Scientist: The target is a helix-turn-helix domain of the AraC/XylS type from an unclassified Paenibacillus; domains of this family typically bind DNA. The binder is a nanobody. Residues in both chains are numbered sequentially along the sequences shown, so the nanobody doesn't follow an antibody numbering scheme.

Target sequence: MDWLARMNRAMDYIEMNLTEEIEVDKVAQKACCSSHQFLRMFSYITNVTLTEYIRRRRLTLAAIDLQNNKAKVIDIAFKYGYESPVIFVRAFQLMHGVTPAKVRQEVIELKAYPRLSFHN

Starting nanobody, the first parent sequence: QVQLVESGGGLVQAGGSLRLSCAASGRTSSIGDMAWFRQAPGKEREFVAAVEWSGTTYYADSVKGRFTISRDNAKNTVFLQMNSLKPEDTAVYYCAAEDQSSLRGVLGEYDYWGQGTQVTVSS

Modelled complex:
């Protein structure tokens, strides 16, 4: 499927690069369309912006990392593209409703944002 | 380029209400999240509220239950309804907007900022 295959290639690129800088031009290139067209189409289909999707995915993966390993909060913040642990902790608290420290200490059910895929 | 212009600030007695507006112009199709921050004299700028393009909202603990953020995507405008105002809410309020094409994906960080509007709450 040409259209579905192109969209899923764009999603694969995003998911493979959640711990790196993601460039909108490269995402759109994987979908064989312009950056403007991709951003509009993505929002229309998914009801969220591409930036909202990426942020939700990064903070979900960060929560999983906090529960599954002993890496420092600062290292997890940098892993997911945050320039400082203060910014990371605030974003994490806003989205998850709890601090990174609390997630590490307790078994807490968090809202998880799974990757998106496009299917017939 | 996006320009943000705040309005609706002023003087109000404690317990009163104000509604702030912020209109975006320019390349508004790239706008993602929009937010309000505030800065009192001698203090750091602090987060007040944010609303994602999709409608999801976030609030600082100090304003939950008193302030309501909303947006009109067709008009590229964000609003802050401020109720039950207190003297400690006195600050310059800044509108902020994310450029979604940068793909930073950082909740709480913004690319465009307004000039600010003064809110003064007297006792």
């Amino acid at each position: 499927m040409d259209w579905l295959a192109r969209m899923n290639r764009a999603m694969d690129y995003i998911e493979m690069n959640l711990t790196e800088e993601i460039e909108v031009d490269k995402v759109a290139q994987k979908a064989c369309c312009s950056s403007h067209q991709f951003l509009r189409m993505f929002s229309y289909i998914t009801n969220v912006t591409l930036t909202e999707y990426i942020r939700r995915r990064r903070l979900t993966l960060a929560a999983i990392d906090l529960q599954n390993n002993k890496a420092k909060v600062i290292d997890i913040a940098f892993k997911y593209g945050y320039e400082s642990p203060v910014i990371f902790v605030r974003a994490f608290q806003l989205m998850h409703g709890v601090t990174p420290a609390k997630v590490r200490q307790e078994v807490i059910e968090l809202k998880a944002y799974p990757r998106l895929s496009f299917h017939n | 380029q996006v320009q943000l212009v705040e309005s609706g600030g002023g003087l109000v007695q404690a317990g009163g209400s104000l509604r702030l507006s912020c209109a975006a112009s320019g390349r508004t199709s790239s706008i993602g999240d929009m937010a309000w921050f505030r800065q009192a004299p001698g203090k750091e700028r602090e987060f007040v509220a944010a609303v994602e393009w999709s409608g999801t909202t976030y609030y600082a603990d100090s304003v939950k239950g008193r302030f309501t953020i909303s947006r009109d995507n067709a008009k590229n405008t964000v609003f802050l309804q401020m109720n039950s105002l207190k003297p400690e809410d006195t600050a310059v309020y800044y509108c902020a907007a994310e450029d979604q094409s940068s793909l930073r994906g950082v909740l709480g960080e913004y690319d465009y900022w307004g000039q600010g509007t003064q809110v003064t709450v007297s006792s």

What does the site look like?

Colleague: It is a mixed surface of helices and loops. Leu50, Ile54, Leu94 and Met95 of the target offer nonpolar surface. Around them sit positive charges (Arg55, Arg56, Arg58, Arg90) and negative ones (Glu23, Glu52, Glu83). The nanobody meets it with all three CDRs and a little framework. Every structure and every outcome we discuss is computed; none has been measured.

Scientist: Start in CDR2, with phenylalanine in place of Glu52. What does the binder's Glu52 do?

Colleague: It forms salt bridges with the target's Arg55 and Arg56, though it also lies against the target's own Glu52, a like charge. The mutant ranks far worse, so the parent sequence stands. The model finds no placement for it that can be trusted, so there are no new contacts to read. Probably the loss of a negative charge facing two arginines matters most.

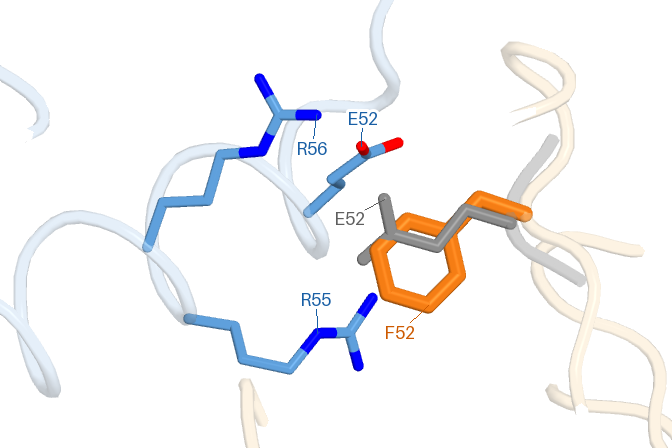
Phenylalanine (orange) in place of the binder's Glu52 (gray), with the target's Glu52, Arg55 and Arg56 in blue. Dashes in these pictures mark polar contacts in a single prediction; the text counts only contacts that most of the models share.

Scientist: Next is CDR1, with phenylalanine in place of Ser29. The serine only just reaches the target's His36.

Colleague: This replacement is predicted to be advantageous, and it is carried into the parent sequence. Phe29 now packs against His36, while the binder's Arg104 loses its salt bridge with the target's Glu83. A likely reason is that a large aromatic side chain covers surface that the small serine leaves open.

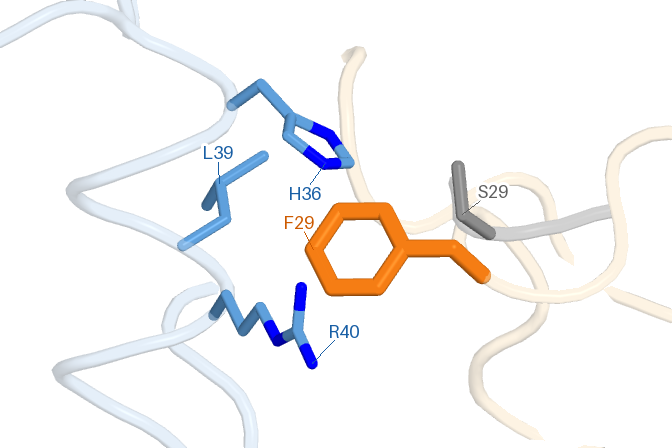
Phenylalanine in place of the binder's Ser29, with the target's His36, Leu39 and Arg40.

Scientist: In CDR3, take glutamine in place of Gly105. The glycine sits near the target's Thr51 and Arg55 without much contact.

Colleague: The model gives a predicted loss, and the parent sequence keeps its glycine. Gln105 does find partners: it packs on the target's Arg58, and its backbone hydrogen-bonds to Tyr82. Elsewhere, though, the binder's Glu109 loses a salt bridge with the target's Arg90 and comes close to Glu83, a like charge. That poorer charge pairing may outweigh the new contacts.

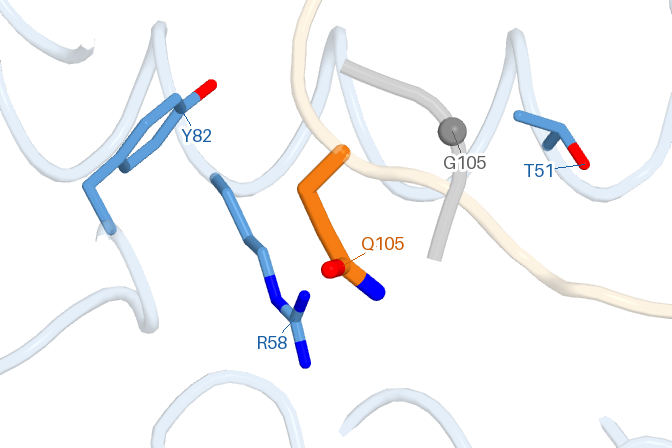
Glutamine in place of the binder's Gly105, with the target's Thr51, Arg58 and Tyr82.

Scientist: Now a double mutant: leucine in place of Phe29 and aspartate in place of Leu103. Phe29 packs on the target's His36. What about Leu103?

Colleague: Leu103 is buried in CDR3's main nonpolar contact, against the target's Ile22, Glu23, Val24, Leu50 and Ile54. The double mutant ranks far worse and is dropped. Its modelled pose is too uncertain to interpret. A charged aspartate suits such a nonpolar pocket poorly, but the two replacements come together, so the blame can't be divided.

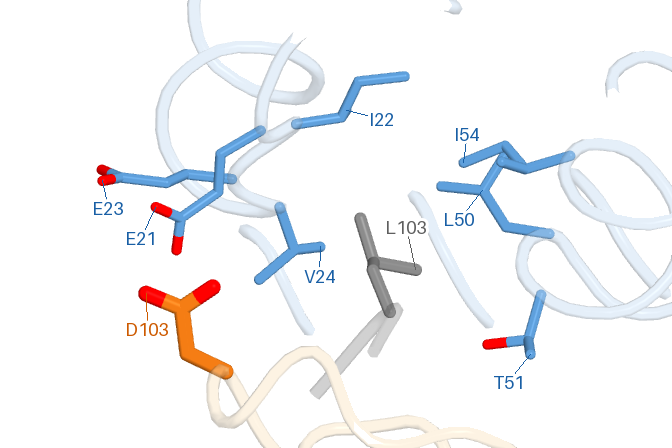
Aspartate in place of the binder's Leu103, laid onto the earlier design's pose, with the target's Glu21, Ile22, Glu23, Val24, Leu50, Thr51 and Ile54.

Scientist: Glycine in place of Leu107, also in CDR3. The leucine packs on the target's Arg55, Leu94 and Met95.

Colleague: The mutant ranks better and becomes the parent sequence. Gly107 itself has only slight contact, near the target's Tyr82 and Ile87. Around it, the binder's Leu103 and Val106 now pack on Thr51, and Glu98 trades its salt bridge with Arg55 for a hydrogen bond to Thr51. Perhaps the smaller residue lets its neighbors settle closer, though the contact changes alone don't prove it.

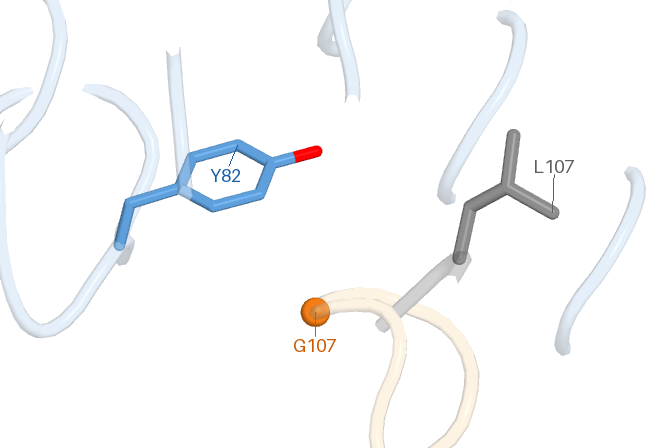
Glycine in place of the binder's Leu107, with the old binder laid onto the new pose and the target's Tyr82 shown.

Scientist: One position earlier, proline in place of Val106. What would it displace?

Colleague: Val106 packs on the target's Thr51, Ile54, Arg55 and Arg58, and its backbone hydrogen-bonds to Tyr82. The replacement is predicted to be strongly damaging, so valine stays in the parent sequence. Pro106 packs only on Arg55 and Tyr82, and that backbone bond is gone. The binder's Glu98 regains its salt bridge with Arg55, which evidently doesn't compensate. The lost packing on Thr51 and Ile54 is a plausible cause.

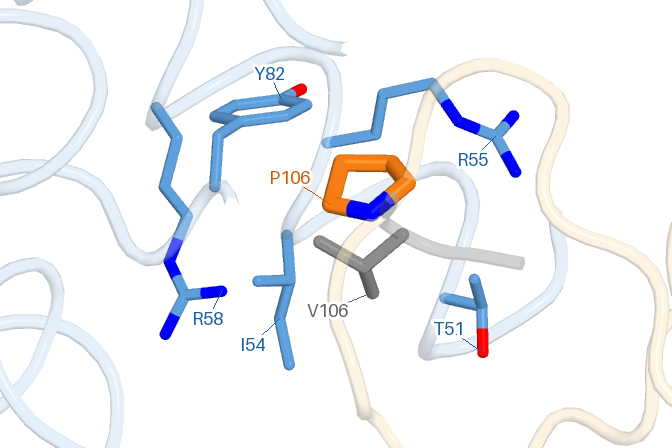
Proline in place of the binder's Val106, with the target's Thr51, Ile54, Arg55, Arg58 and Tyr82.

Scientist: Back to CDR2, with phenylalanine in place of Trp53. The tryptophan packs on the target's Ser43, Asn47, Val48 and Thr49, and its backbone hydrogen-bonds to Glu52.

Colleague: A large predicted loss; the parent sequence is unchanged. Phe53 keeps the backbone bond but packs only on Thr49. Both side chains are aromatic, so size is the likelier issue: the smaller ring seems unable to cover the same surface.

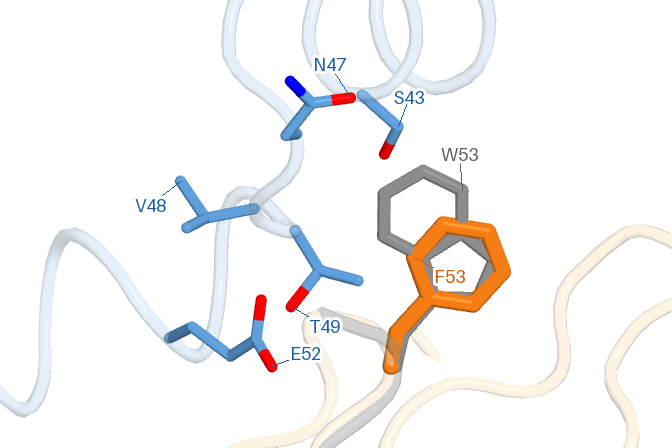
Phenylalanine in place of the binder's Trp53, with the target's Ser43, Asn47, Val48, Thr49 and Glu52.

Scientist: Another pair in CDR3: aspartate in place of Glu98 and glutamine in place of Leu103. Glu98 packs on and hydrogen-bonds to the target's Thr51; Leu103 fills its nonpolar pocket.

Colleague: The pair ranks far worse and isn't carried forward. Again the model offers no dependable pose. Glutamine is polar where leucine meets mostly nonpolar side chains, and aspartate is shorter than glutamate. Either could contribute, and nothing here separates them.

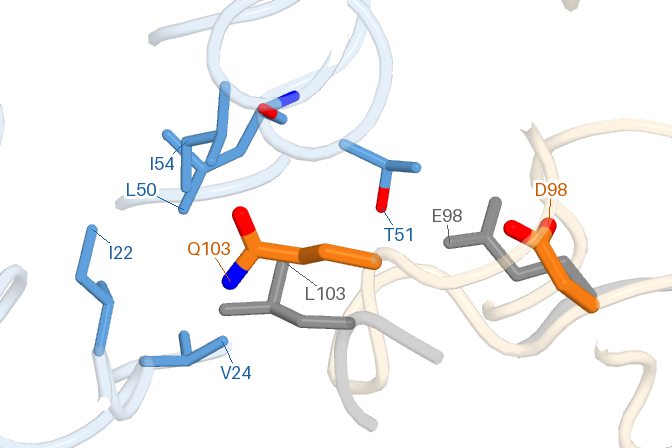
Glutamine in place of the binder's Leu103 and aspartate in place of Glu98, laid onto the earlier design's pose, with the target's Ile22, Val24, Leu50, Thr51 and Ile54.

Scientist: Glutamate in place of Gly107, then. The glycine sits close to the target's Tyr82 and Ile87 but adds little contact.

Colleague: This one is predicted to be severely damaging, and glycine remains in the parent sequence. Glu107 lies near the target's Ala91 and Leu94 with little real packing, and the backbone of the binder's Val106 loses its hydrogen bond to Tyr82. A charged side chain beside nonpolar residues probably gains nothing there.

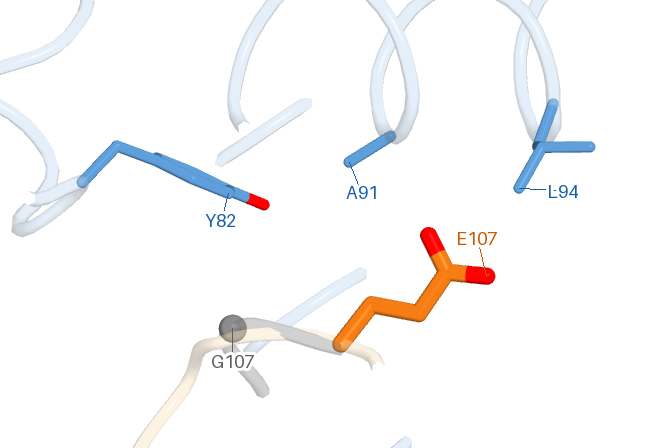
Glutamate in place of the binder's Gly107, with the target's Tyr82, Ala91 and Leu94.

Scientist: And asparagine in place of Trp53, the residue packed along Ser43 to Thr49 of the target?

Colleague: The mutant ranks far worse, and tryptophan stays. Asn53 keeps the backbone bond to the target's Glu52 but packs only on Thr49. The neighboring Ser54 of the binder also loses its packing on Val48 and its hydrogen bond to Glu52. As with phenylalanine, a smaller side chain leaves much of the surface uncovered.

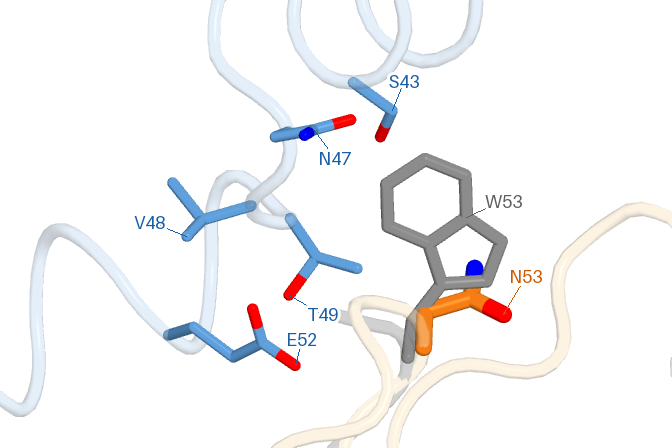
Asparagine in place of the binder's Trp53, with the target's Ser43, Asn47, Val48, Thr49 and Glu52.

Scientist: Proline in place of Val106 once more, now together with glutamine in place of Asp33 in CDR1. Asp33 forms a salt bridge with the target's Arg55 but sits near Glu52, a like charge.

Colleague: Together they bring a predicted gain, and both enter the parent sequence. Gln33 only skims Arg55. Pro106 now packs on the target's Thr51 and Ile54, and its backbone bonds to Tyr82, contacts that proline lacks when it is introduced alone. The binder's Glu98 also regains its salt bridge with Arg55, although some CDR2 bonds disappear. Glutamine may help by removing the repulsion from Glu52, but it isn't tested by itself.

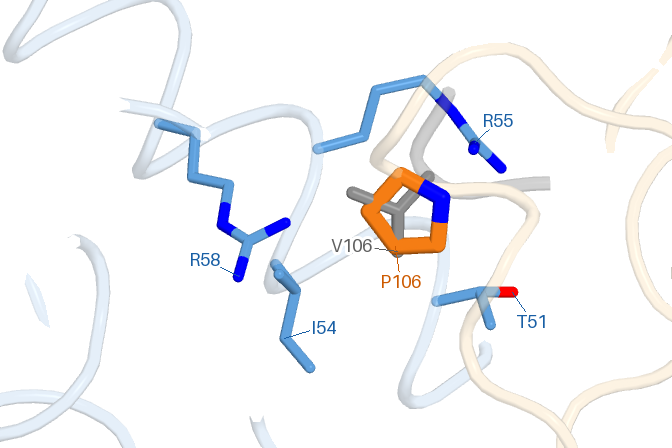
Proline in place of the binder's Val106 in the double mutant, with the target's Thr51, Ile54, Arg55 and Arg58.

Scientist: Next, proline in place of Gly32 and phenylalanine in place of Tyr59. Gly32 is near the target's Thr49 and Thr51, Tyr59 near Leu94, both with slight contact.

Colleague: The double mutant ranks worse, so neither replacement is kept. Pro32 packs on Thr51, while Phe59 stays at the edge of Leu94. In exchange, the binder's Glu98 loses its contacts with Thr51, and Gln100 loses its packing on Thr49. Proline's added bulk may disturb those neighbors, but the pair can't be untangled.

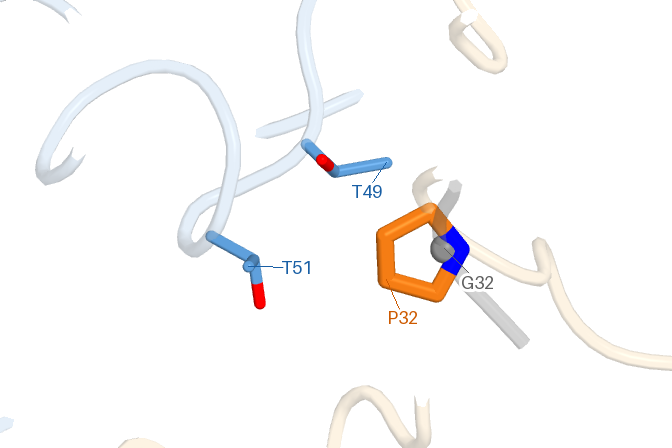
Proline in place of the binder's Gly32, with the target's Thr49 and Thr51.

Scientist: Proline in place of Ser54, in CDR2. What is at stake?

Colleague: Ser54 packs on the target's Val48 and hydrogen-bonds to Glu52. The replacement is predicted to be highly damaging, and the parent sequence keeps serine. Pro54 packs on Asn47 instead, and the binder's Thr56 loses its own hydrogen bond to Glu52. Proline's side chain can't form hydrogen bonds, which probably explains part of the loss.

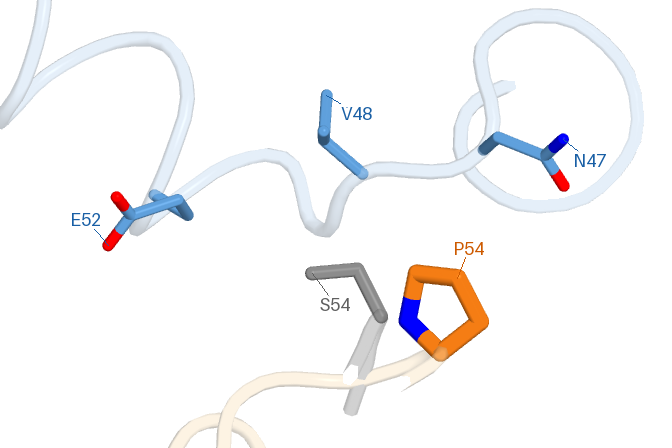
Proline in place of the binder's Ser54, with the target's Asn47, Val48 and Glu52.

Scientist: Tryptophan in place of Tyr58, which packs on the target's Leu94.

Colleague: A large predicted loss, so tyrosine stays. Trp58 packs on both Leu94 and Met95, yet the binder's Phe37 comes off Arg90, and Pro106 no longer packs on Thr51 or Ile54. The extra bulk may push the rest of the interface out of place.

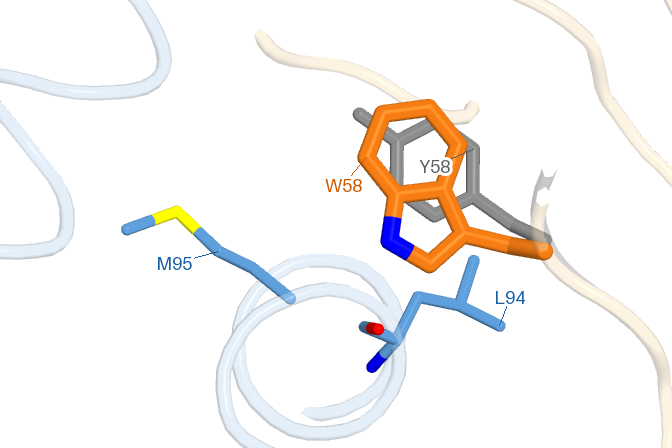
Tryptophan in place of the binder's Tyr58, with the target's Leu94 and Met95.

Scientist: Lysine in place of Gly32, with histidine in place of Glu109. The glycine lies near Thr49 and Thr51 of the target, the glutamate near Glu83, a like charge.

Colleague: The pair ranks far worse and is set aside. No reliable pose emerges, so the contacts explain little. One possibility is charge: lysine adds a positive charge and histidine removes a negative one, at a site rich in arginine. Which replacement does more harm is unknown.

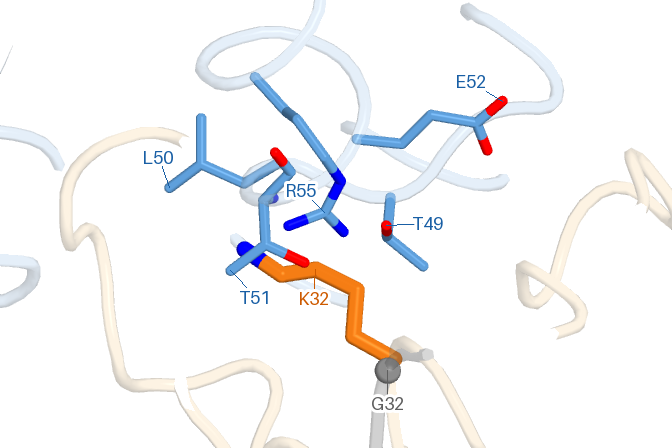
Lysine in place of the binder's Gly32, laid onto the earlier design's pose, with the target's Thr49, Leu50, Thr51, Glu52 and Arg55.

Scientist: Finally, arginine in place of Tyr58, the residue on Leu94.

Colleague: It is predicted to be very damaging, and the parent sequence stands. Arg58 still packs on the target's Leu94, but the binder's Phe37 loses Arg90, Thr56 loses its hydrogen bond to Glu52, and Pro106 loses Thr51. A positive, non-aromatic side chain appears to be a poor substitute here.

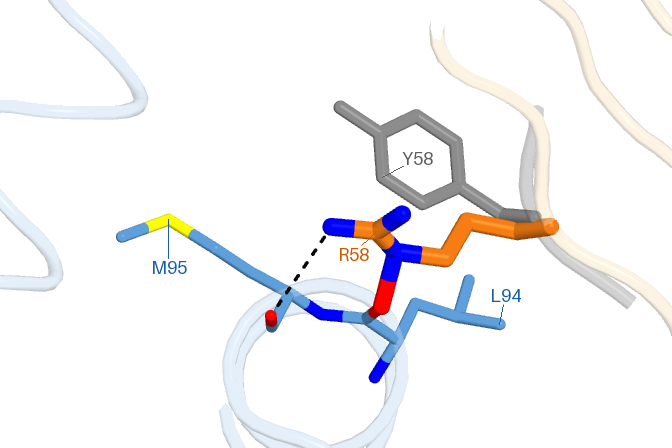
Arginine in place of the binder's Tyr58, with the target's Leu94 and Met95.

Scientist: So which sequence ends up best?

Colleague: The one carrying Phe29, Gln33, Pro106 and Gly107. It ranks far better than the starting nanobody, and the model places it with confidence. Whether it really binds remains unknown.

Final nanobody: QVQLVESGGGLVQAGGSLRLSCAASGRTFSIGQMAWFRQAPGKEREFVAAVEWSGTTYYADSVKGRFTISRDNAKNTVFLQMNSLKPEDTAVYYCAAEDQSSLRGPGGEYDYWGQGTQVTVSS

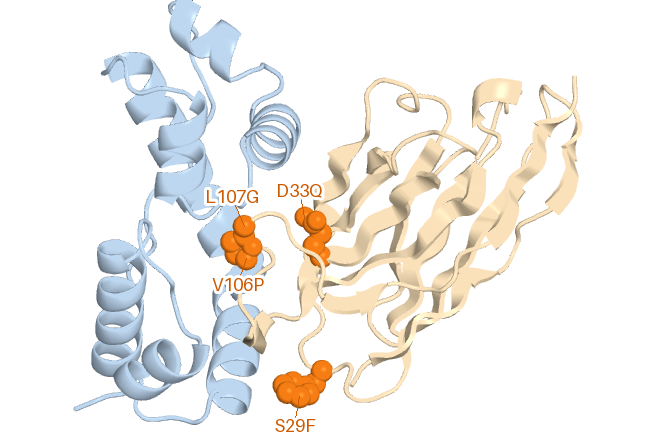
The whole final complex, with the target in pale blue, the binder in pale orange and the side chains that differ from the start as orange spheres.

Scientist: What does this target want from a binder?

Colleague: In CDR2, the predictions favor a glutamate at 52 to face the target's arginines, and a full-sized tryptophan at 53, since both smaller side chains fail. They also favor serine at 54, which can hydrogen-bond to the target's Glu52, and tyrosine at 58, where both a bulkier ring and a positive charge lose.

In CDR1, an aromatic at 29 is favored over serine to cover His36. Glycine at 32 looks safest, though both alternatives are tried only in pairs.

In CDR3, keep a nonpolar leucine at 103 for the pocket around Leu50 and Ile54; polar and charged versions fail, but always alongside another replacement. Glutamate at 98 is worth keeping on similarly shared evidence. Glycine is preferred at 105 over glutamine, and at 107 over both leucine and glutamate.

Position 106 depends on its context: proline loses alone and gains only with glutamine at 33. Above all, avoid judging a replacement by its own new contacts, because several mutants gain one locally and still rank worse.